Designing a minibinder against a bacterial Bro-N domain-containing protein

The target, a Bro-N domain-containing protein or one domain of it, has this sequence: MSESTKVAVFENKQIRKTIHNGEWWFVINDVIQALTDSADPAQYFKRMKSRDFELKKLIEQGGVQFVPPLRLDVDTAGGRQKVYNWNAEGIFRRIQSIPSLKAESFKPWLAKVLRQIHALSFERAEVLYD

The starting binder has 85 residues: QDELSENFLFILYLLLESLYFQAERMLREASEEKAEALRALLAEIYEGLIELARALEEMREGGGGEGEEGEEEEEEEEAFFRRYQ

Structure prediction before any mutation:
Amino acid sequence: MSESTKVAVFENKQIRKTIHNGEWWFVINDVIQALTDSADPAQYFKRMKSRDFELKKLIEQGGVQFVPPLRLDVDTAGGRQKVYNWNAEGIFRRIQSIPSLKAESFKPWLAKVLRQIHALSFERAEVLYD
Amino acid sequence: QDELSENFLFILYLLLESLYFQAERMLREASEEKAEALRALLAEIYEGLIELARALEEMREGGGGEGEEGEEEEEEEEAFFRRYQ
Repeated sequence: MSESTKVAVFENKQIRKTIHNGEWWFVINDVIQALTDSADPAQYFKRMKSRDFELKKLIEQGGVQFVPPLRLDVDTAGGRQKVYNWNAEGIFRRIQSIPSLKAESFKPWLAKVLRQIHALSFERAEVLYD
Repeated sequence: QDELSENFLFILYLLLESLYFQAERMLREASEEKAEALRALLAEIYEGLIELARALEEMREGGGGEGEEGEEEEEEEEAFFRRYQ
């Protein structure tokens, strides 16, 4: 099965994604553009990056490993290039603090799913027991 | 900056779909002891995907239920799911 670039589409929003180590990873700029409707997601990304330092401290103090962005090959208009991606946990941990009236009930649900995946994963056994 | 809950729900849907894919992969490698828990988790994730899709459709209709294209609701929901396969 080839490591191809796929596109998630909703209305006028497009998020490129690719499979890496058996899970979907999403192009960061596309996620931010879809979330904010900003024509310039770089400004929003800078705000998120400024919080990554504090987020990492908080998460790791709680015994959960911080998920950094990962450079992955993705198809672009200029050919196949490495761009930064986040996986599902990486995205969730960065946006869960953003208020969203309709989404608030789903946040605990997603966090529960993440905990269950960690508890059942062999690759994560070392980080689950603190 | 962005105050549209719809965008947030869309992102959450993508995340949950990704976790479904990951759990399904884990199931293929799981011992029998873990397989039952993973199947239960997959069912729970699938229910979450359905609830998110419904929430997204409700937001597109403005909660009134009588948009100009109300009869397209089921087709849009199905197309939405197909795009993430």

The binder's first helix lies along a hydrophobic surface formed by target Leu35, Phe92, Ile95, Phe106 and Leu110, bordered by strands carrying target Phe10, Trp24 and Phe26. Its second helix follows the target from Phe106 to Leu120. All structures and outcomes here are computed predictions, untested by experiment.

Residues belong to the binder unless identified as the target's. Each mutant is made from the best design so far, the incumbent, and its mutations are kept only if it improves on that design.

Here's the takeaway for Phe10Ser + Glu47Asp + Ala55Arg: predicted binding deteriorates. The binder's Phe10 rests against target Phe10 and Ile15, whereas serine no longer reaches the isoleucine. Positions 47 and 55 make no lasting contact, so the missing ring is the likeliest cause, though it is not tested alone.

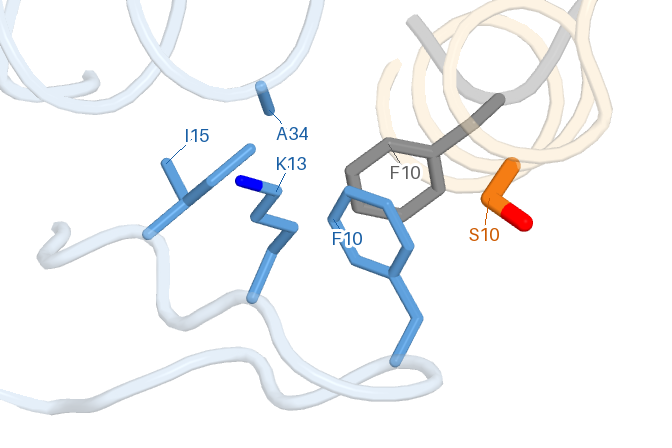
Phe10Ser near target Phe10 and Ile15, with the old side chain in gray, the new in orange and target residues in blue. Each close-up shows one of several predicted models, with close polar atoms joined by dashes; only those that persist from model to model count as bonds in the text.

Let's talk about Asn7Arg + Ala37Lys + Ala79Glu. It leaves predicted binding about the same. Asn7 hydrogen-bonds to target Asp37 and to the backbone of target Ala34 and Leu35, and arginine retains the bond to that leucine. Lys37 meets target Leu120 as alanine does, and position 79 stays out of the interface.

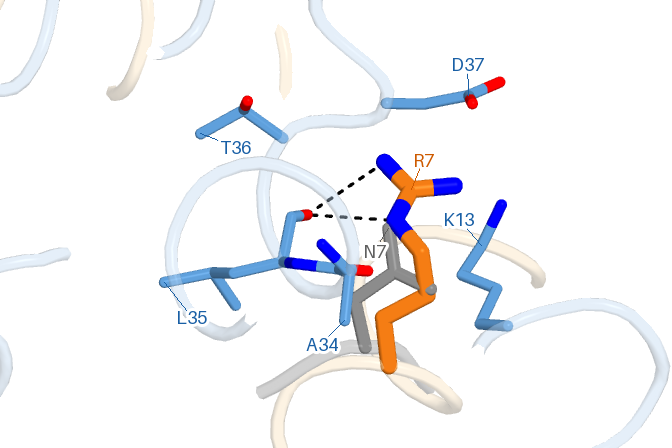
Asn7Arg beside target Ala34, Leu35 and Asp37.

Following Asn7Leu, the complex is predicted to be far less stable. Leucine gives up the asparagine's hydrogen bonds and leans on target Lys13 instead, while neighboring Phe8 loses target Leu35. This spot seems to suit a side chain that can donate a hydrogen bond, as asparagine and arginine can.

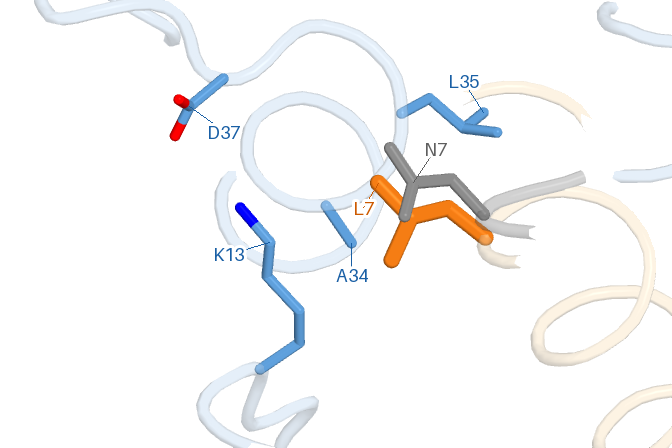
Asn7Leu with target Lys13, Ala34, Leu35 and Asp37.

Taken on its own, Leu15Tyr appears to disfavor modelled binding strongly. Leu15 nestles among target Ala88, Ile91, Phe92 and Leu110. The mutant cannot be placed reliably, so its contacts are unknown, but a bulky ring with a polar hydroxyl probably fits this hydrophobic pocket poorly.

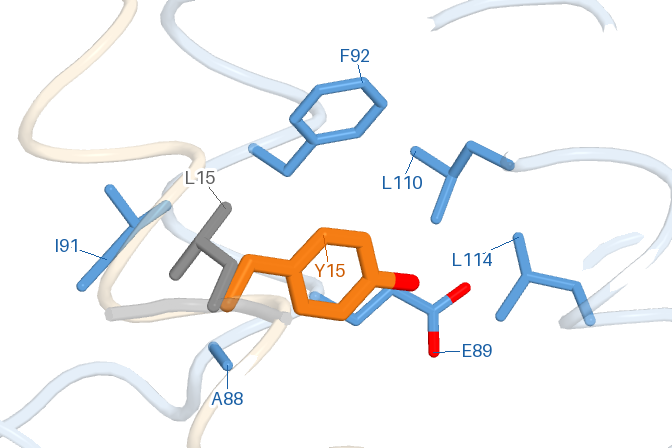
Leu15Tyr among target Ala88, Ile91, Phe92 and Leu110.

Phe8Leu + Leu52Ile + Leu56Ile is roughly binding-neutral in the prediction. Leu8 keeps target Leu35, Ile95 and Ala103, but falls short of target Ile98, Ser100 and Lys107. Ile52 and Ile56 preserve the contacts with target Phe106 and Phe10, respectively. A smaller hydrophobic residue apparently suffices at position 8.

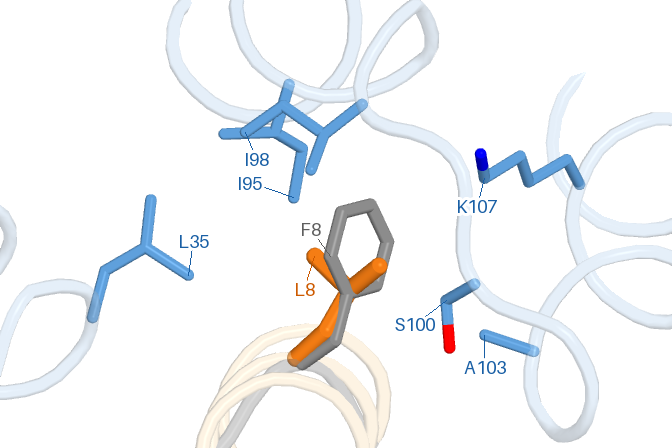
Phe8Leu with target Leu35, Ile95, Ile98 and Ala103.

The Phe8Gln + Phe10Met + Phe21Thr mutant is expected to bind far less avidly than the incumbent. Gln8 leaves the hydrophobic patch around target Ile95, touching target Leu101 and hydrogen-bonding to the target's Ser100 backbone. Met10 trades target Ile15 for Lys13, and Thr21 only grazes target Trp24. Several aromatic rings go at once, so none can be singled out.

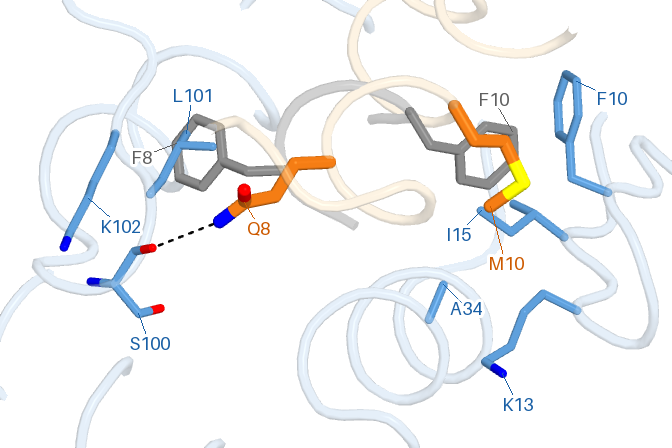
Phe8Gln and Phe10Met near target Phe10, Lys13, Ser100 and Leu101.

Here's the takeaway for Glu17Ser + Leu19Glu + Tyr84Phe: computed binding deteriorates sharply. Of the original residues, only Leu19 steadily touches the target, at Ala88, Leu114 and Ile117. No dependable arrangement emerges for the mutant, plausibly because burying a carboxylate among these nonpolar groups is costly.

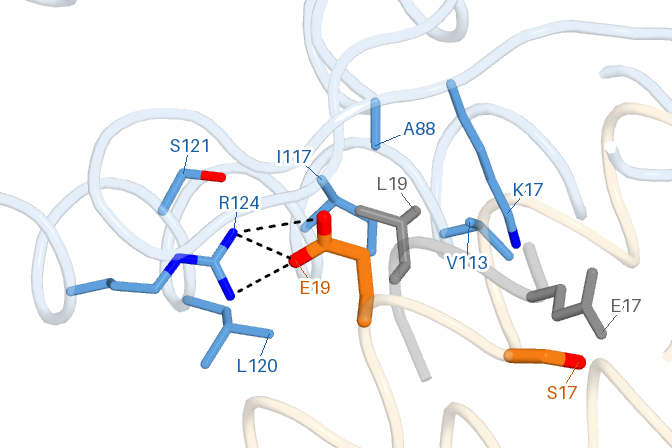
Leu19Glu and Glu17Ser with target Ala88, Val113 and Ile117.

Let's talk about Gln1Phe + Ser5Leu + Phe21Val. It hurts predicted binding badly. Leu5 stays beside target Ser100 and Lys102 but lacks serine's hydrogen bonds to them. Val21 keeps target Trp24 while losing target Gly22 and Glu23, and the binder shifts. Position 1 makes no lasting contact, so suspicion falls on the other two.

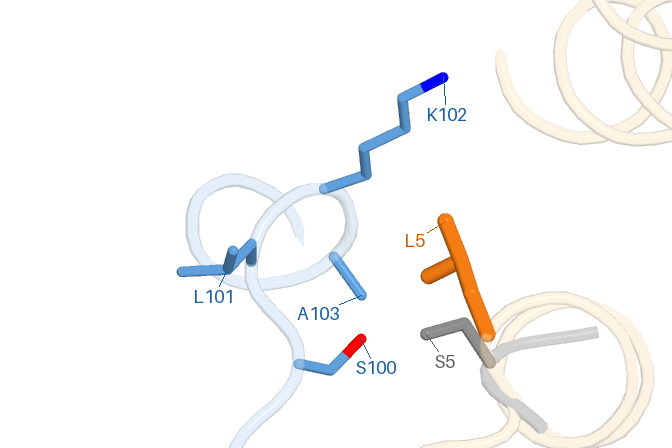
Ser5Leu beside target Ser100, Leu101 and Lys102.

Following Asp2Glu + Leu16Lys + Leu19Ile, the modelled complex is much less stable. Glu2 gains a salt bridge to target Lys102, Lys16 moves from target Leu110 to Trp109, and Ile19 exchanges target Ala88 for Leu110. A charge near hydrophobic surface, or isoleucine's branching close to the helix backbone, may outweigh the new bridge.

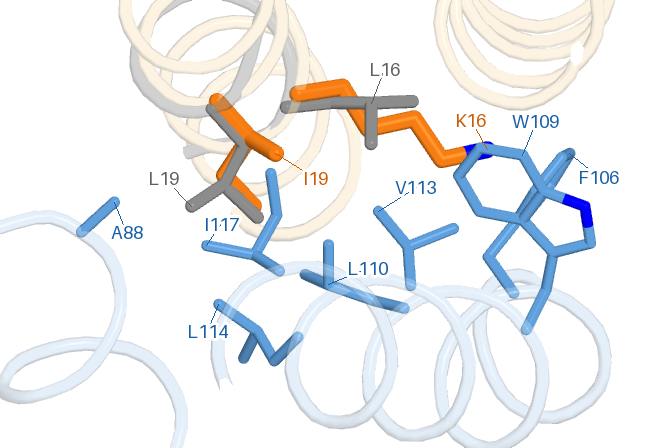
Leu19Ile and Leu16Lys with target Ala88, Trp109, Leu110 and Leu114.

Taken on its own, Leu41Asn appears to disfavor predicted binding. Leucine lies against target Gln116, while asparagine merely brushes target Gln116, Ala119 and Leu120. The binder shifts, and Ser5 and Asn7 lose hydrogen bonds, suggesting that nonpolar bulk on the second helix helps seat the first.

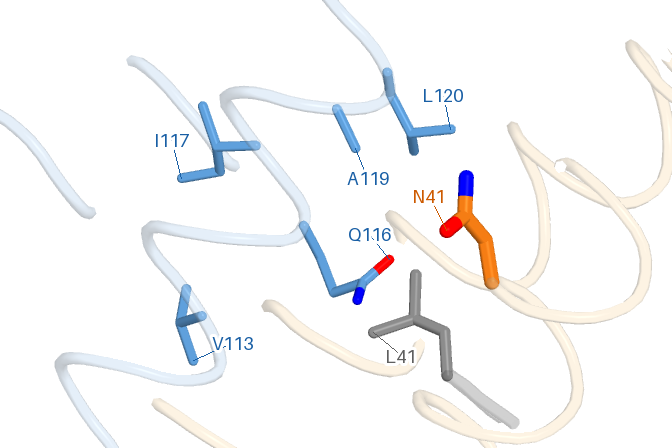
Leu41Asn near target Gln116, Ala119 and Leu120.

Ser18Ala is essentially neutral for computed binding. Alanine keeps target Phe26 and adds target Trp24. The serine makes no hydrogen bond to the target, which may be why its hydroxyl is dispensable.

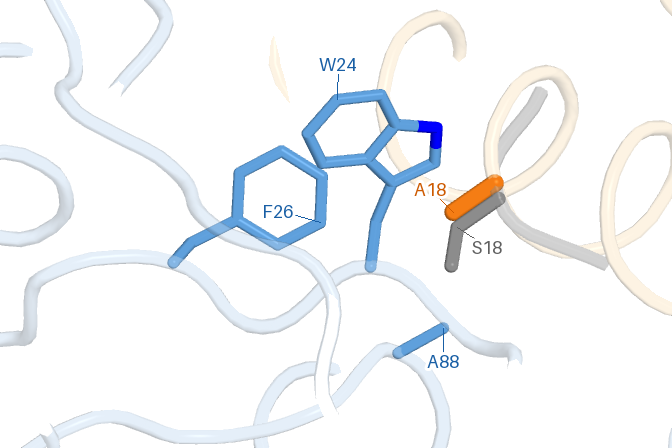
Ser18Ala beside target Trp24 and Phe26.

The Asn7Arg + Leu19Phe + Met59Leu mutant is expected to bind more avidly than the incumbent, and it replaces the starting design. Phe19 keeps leucine's partners and also reaches target Glu89 and Val113. Arg7 hydrogen-bonds to the target's Leu35 backbone, and Leu59 touches target Lys102 as methionine does. Broader coverage by the ring is a tempting explanation, but the gain belongs to the set.

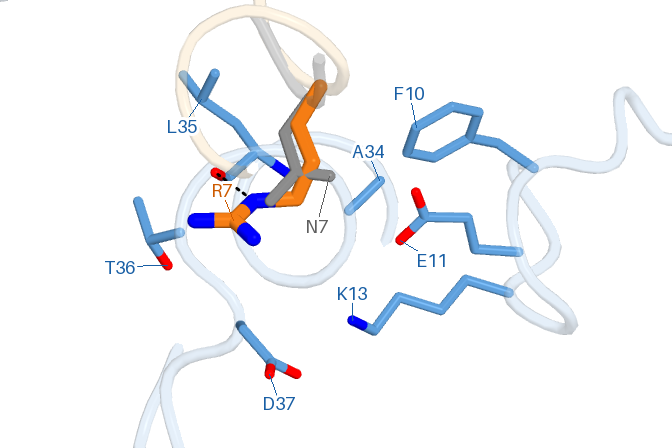
Asn7Arg with target Ala34, Leu35, Thr36 and Asp37.

Here's the takeaway for Ser5Asp: predicted binding holds steady. Aspartate preserves the hydrogen bonds to target Ser100 and Lys102 and adds one to the target's Leu101 backbone. A target helix begins here, and either small acceptor probably suits its exposed amide groups. Serine stays.

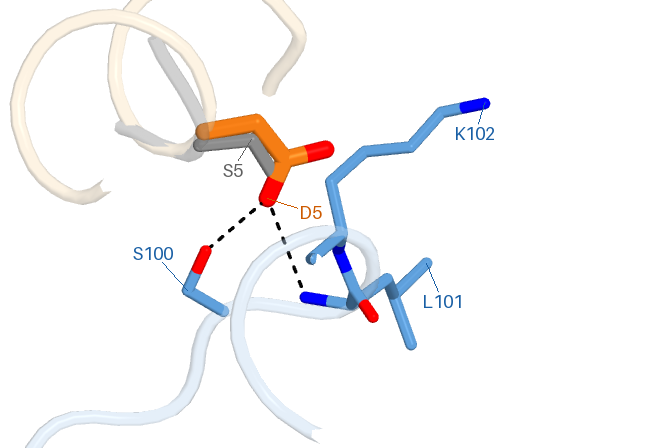
Ser5Asp beside target Ser100, Leu101 and Lys102.

Let's talk about Leu16Ala. It helps predicted binding, and this mutant becomes the incumbent. Both side chains touch target Trp109, but with alanine present, Phe19 also reaches target Leu110. Trimming one residue may let its neighbor a helical turn away settle more closely.

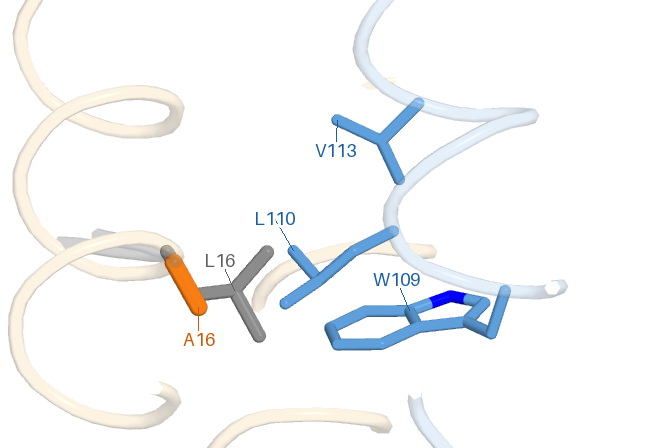
Leu16Ala with target Trp109, Leu110 and Val113.

Following Glu3Gln + Gly65Pro + Ala79Glu, the modelled complex is about equally stable. None of these positions steadily touches the target before or after. Elsewhere, Leu9 loses target Lys102 and Leu56 loses target Phe10, at no evident cost.

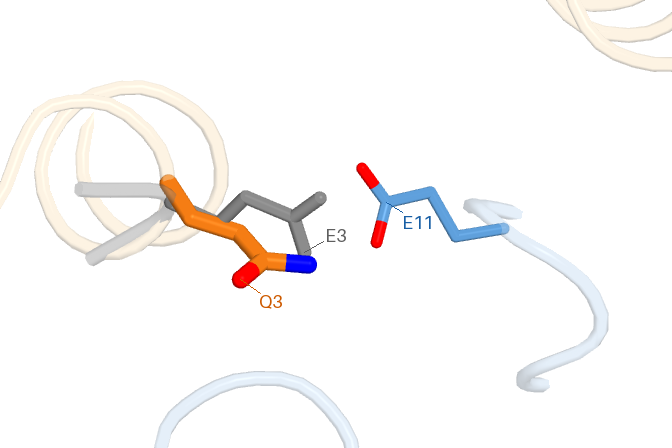
Glu3Gln with target Glu11.

Taken together, Ser18Ala + Phe19Leu + Lys34Asn appear neutral for predicted binding. Ala18 again adds target Trp24, Leu19 loses only target Glu89, and Asn34 touches target Leu120 without lysine's hydrogen bond to its backbone. The incumbent keeps Phe19, but leucine seems adequate in this setting, a caution against crediting the ring alone for the earlier gain.

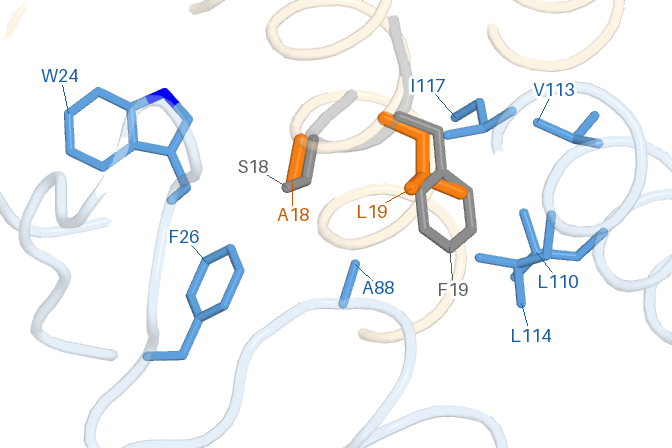
Phe19Leu and Ser18Ala with target Trp24, Phe26, Ala88 and Leu114.

Ser5Lys is a loss for predicted binding. Lysine forfeits the hydrogen bond to target Ser100 and finds no lasting partner, while Phe8 slips away from target Leu35, Ile98 and Ser100. Unlike serine and aspartate, it cannot accept a hydrogen bond, and its charge may be unwelcome near target Lys102.

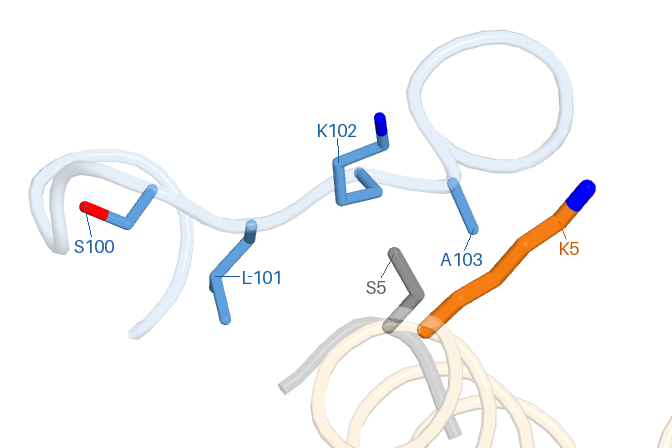
Ser5Lys near target Ser100, Leu101 and Lys102.

The Phe10Tyr mutant is expected to bind about as well as the incumbent. Tyrosine stays against target Phe10 and hydrogen-bonds to the target's Val9 backbone, but gives up packing with target Val9 and Ile15. The polar gain and nonpolar loss may cancel.

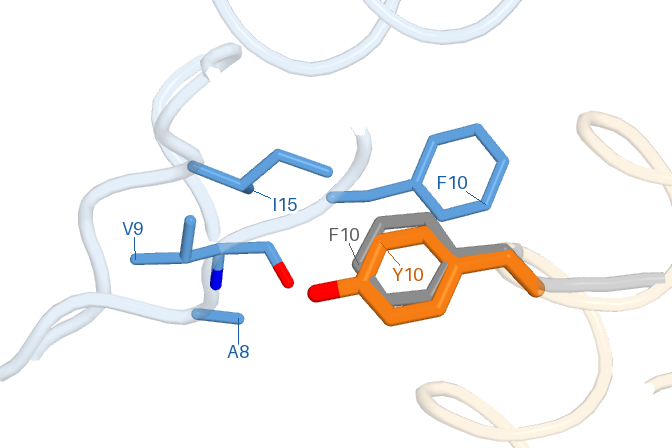
Phe10Tyr beside target Val9, Phe10 and Ile15.

Here's the takeaway for Leu9Tyr + Leu41Ser + Leu52Phe: predicted binding deteriorates greatly. Tyr9 adds a hydrogen bond to the target's Lys102 backbone, and Phe52 adds target Leu110. However, Ser41 loses target Val113 and only skims target Gln116 and Leu120, while Lys34 and Ala37 part from that leucine. This echoes Leu41Asn, although crowding by the new rings could contribute.

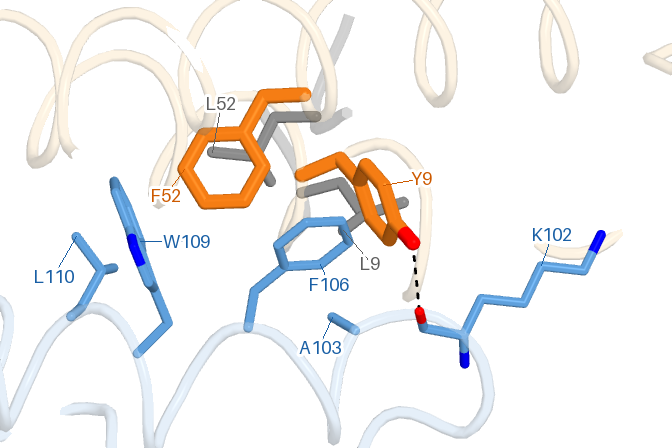
Leu9Tyr and Leu52Phe with target Lys102, Phe106, Trp109 and Leu110.

The best design overall carries Asn7Arg + Leu16Ala + Leu19Phe + Met59Leu: QDELSERFLFILYLLAESFYFQAERMLREASEEKAEALRALLAEIYEGLIELARALEELREGGGGEGEEGEEEEEEEEAFFRRYQ

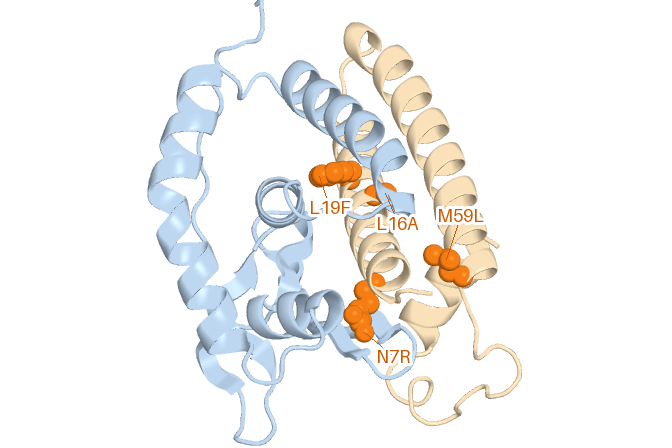
The final complex, with the target in pale blue, the binder in pale orange and side chains that differ from the start as orange spheres.

The predictions favor a hydrophobic face on the first helix: phenylalanine or leucine at positions 8 and 19, leucine at 15, and an aromatic ring at 10. Phe21 is worth keeping, though it is only ever changed alongside other residues. Small side chains suit the positions between, with alanine preferred to leucine at 16 and either serine or alanine at 18. On the second helix, they favor leucine at 41, against target Val113 and Gln116.

At the polar edge, they favor serine or aspartate at 5, facing target Ser100, and asparagine or arginine at 7, by target Leu35, although Arg7's hydrogen bond does not persist in the final model. They argue against lysine at 5, leucine at 7, tyrosine at 15 and small polar residues at 41. Less directly, the combined mutants warn against polar replacements at 8, serine at 10 and charges at 16 or 19.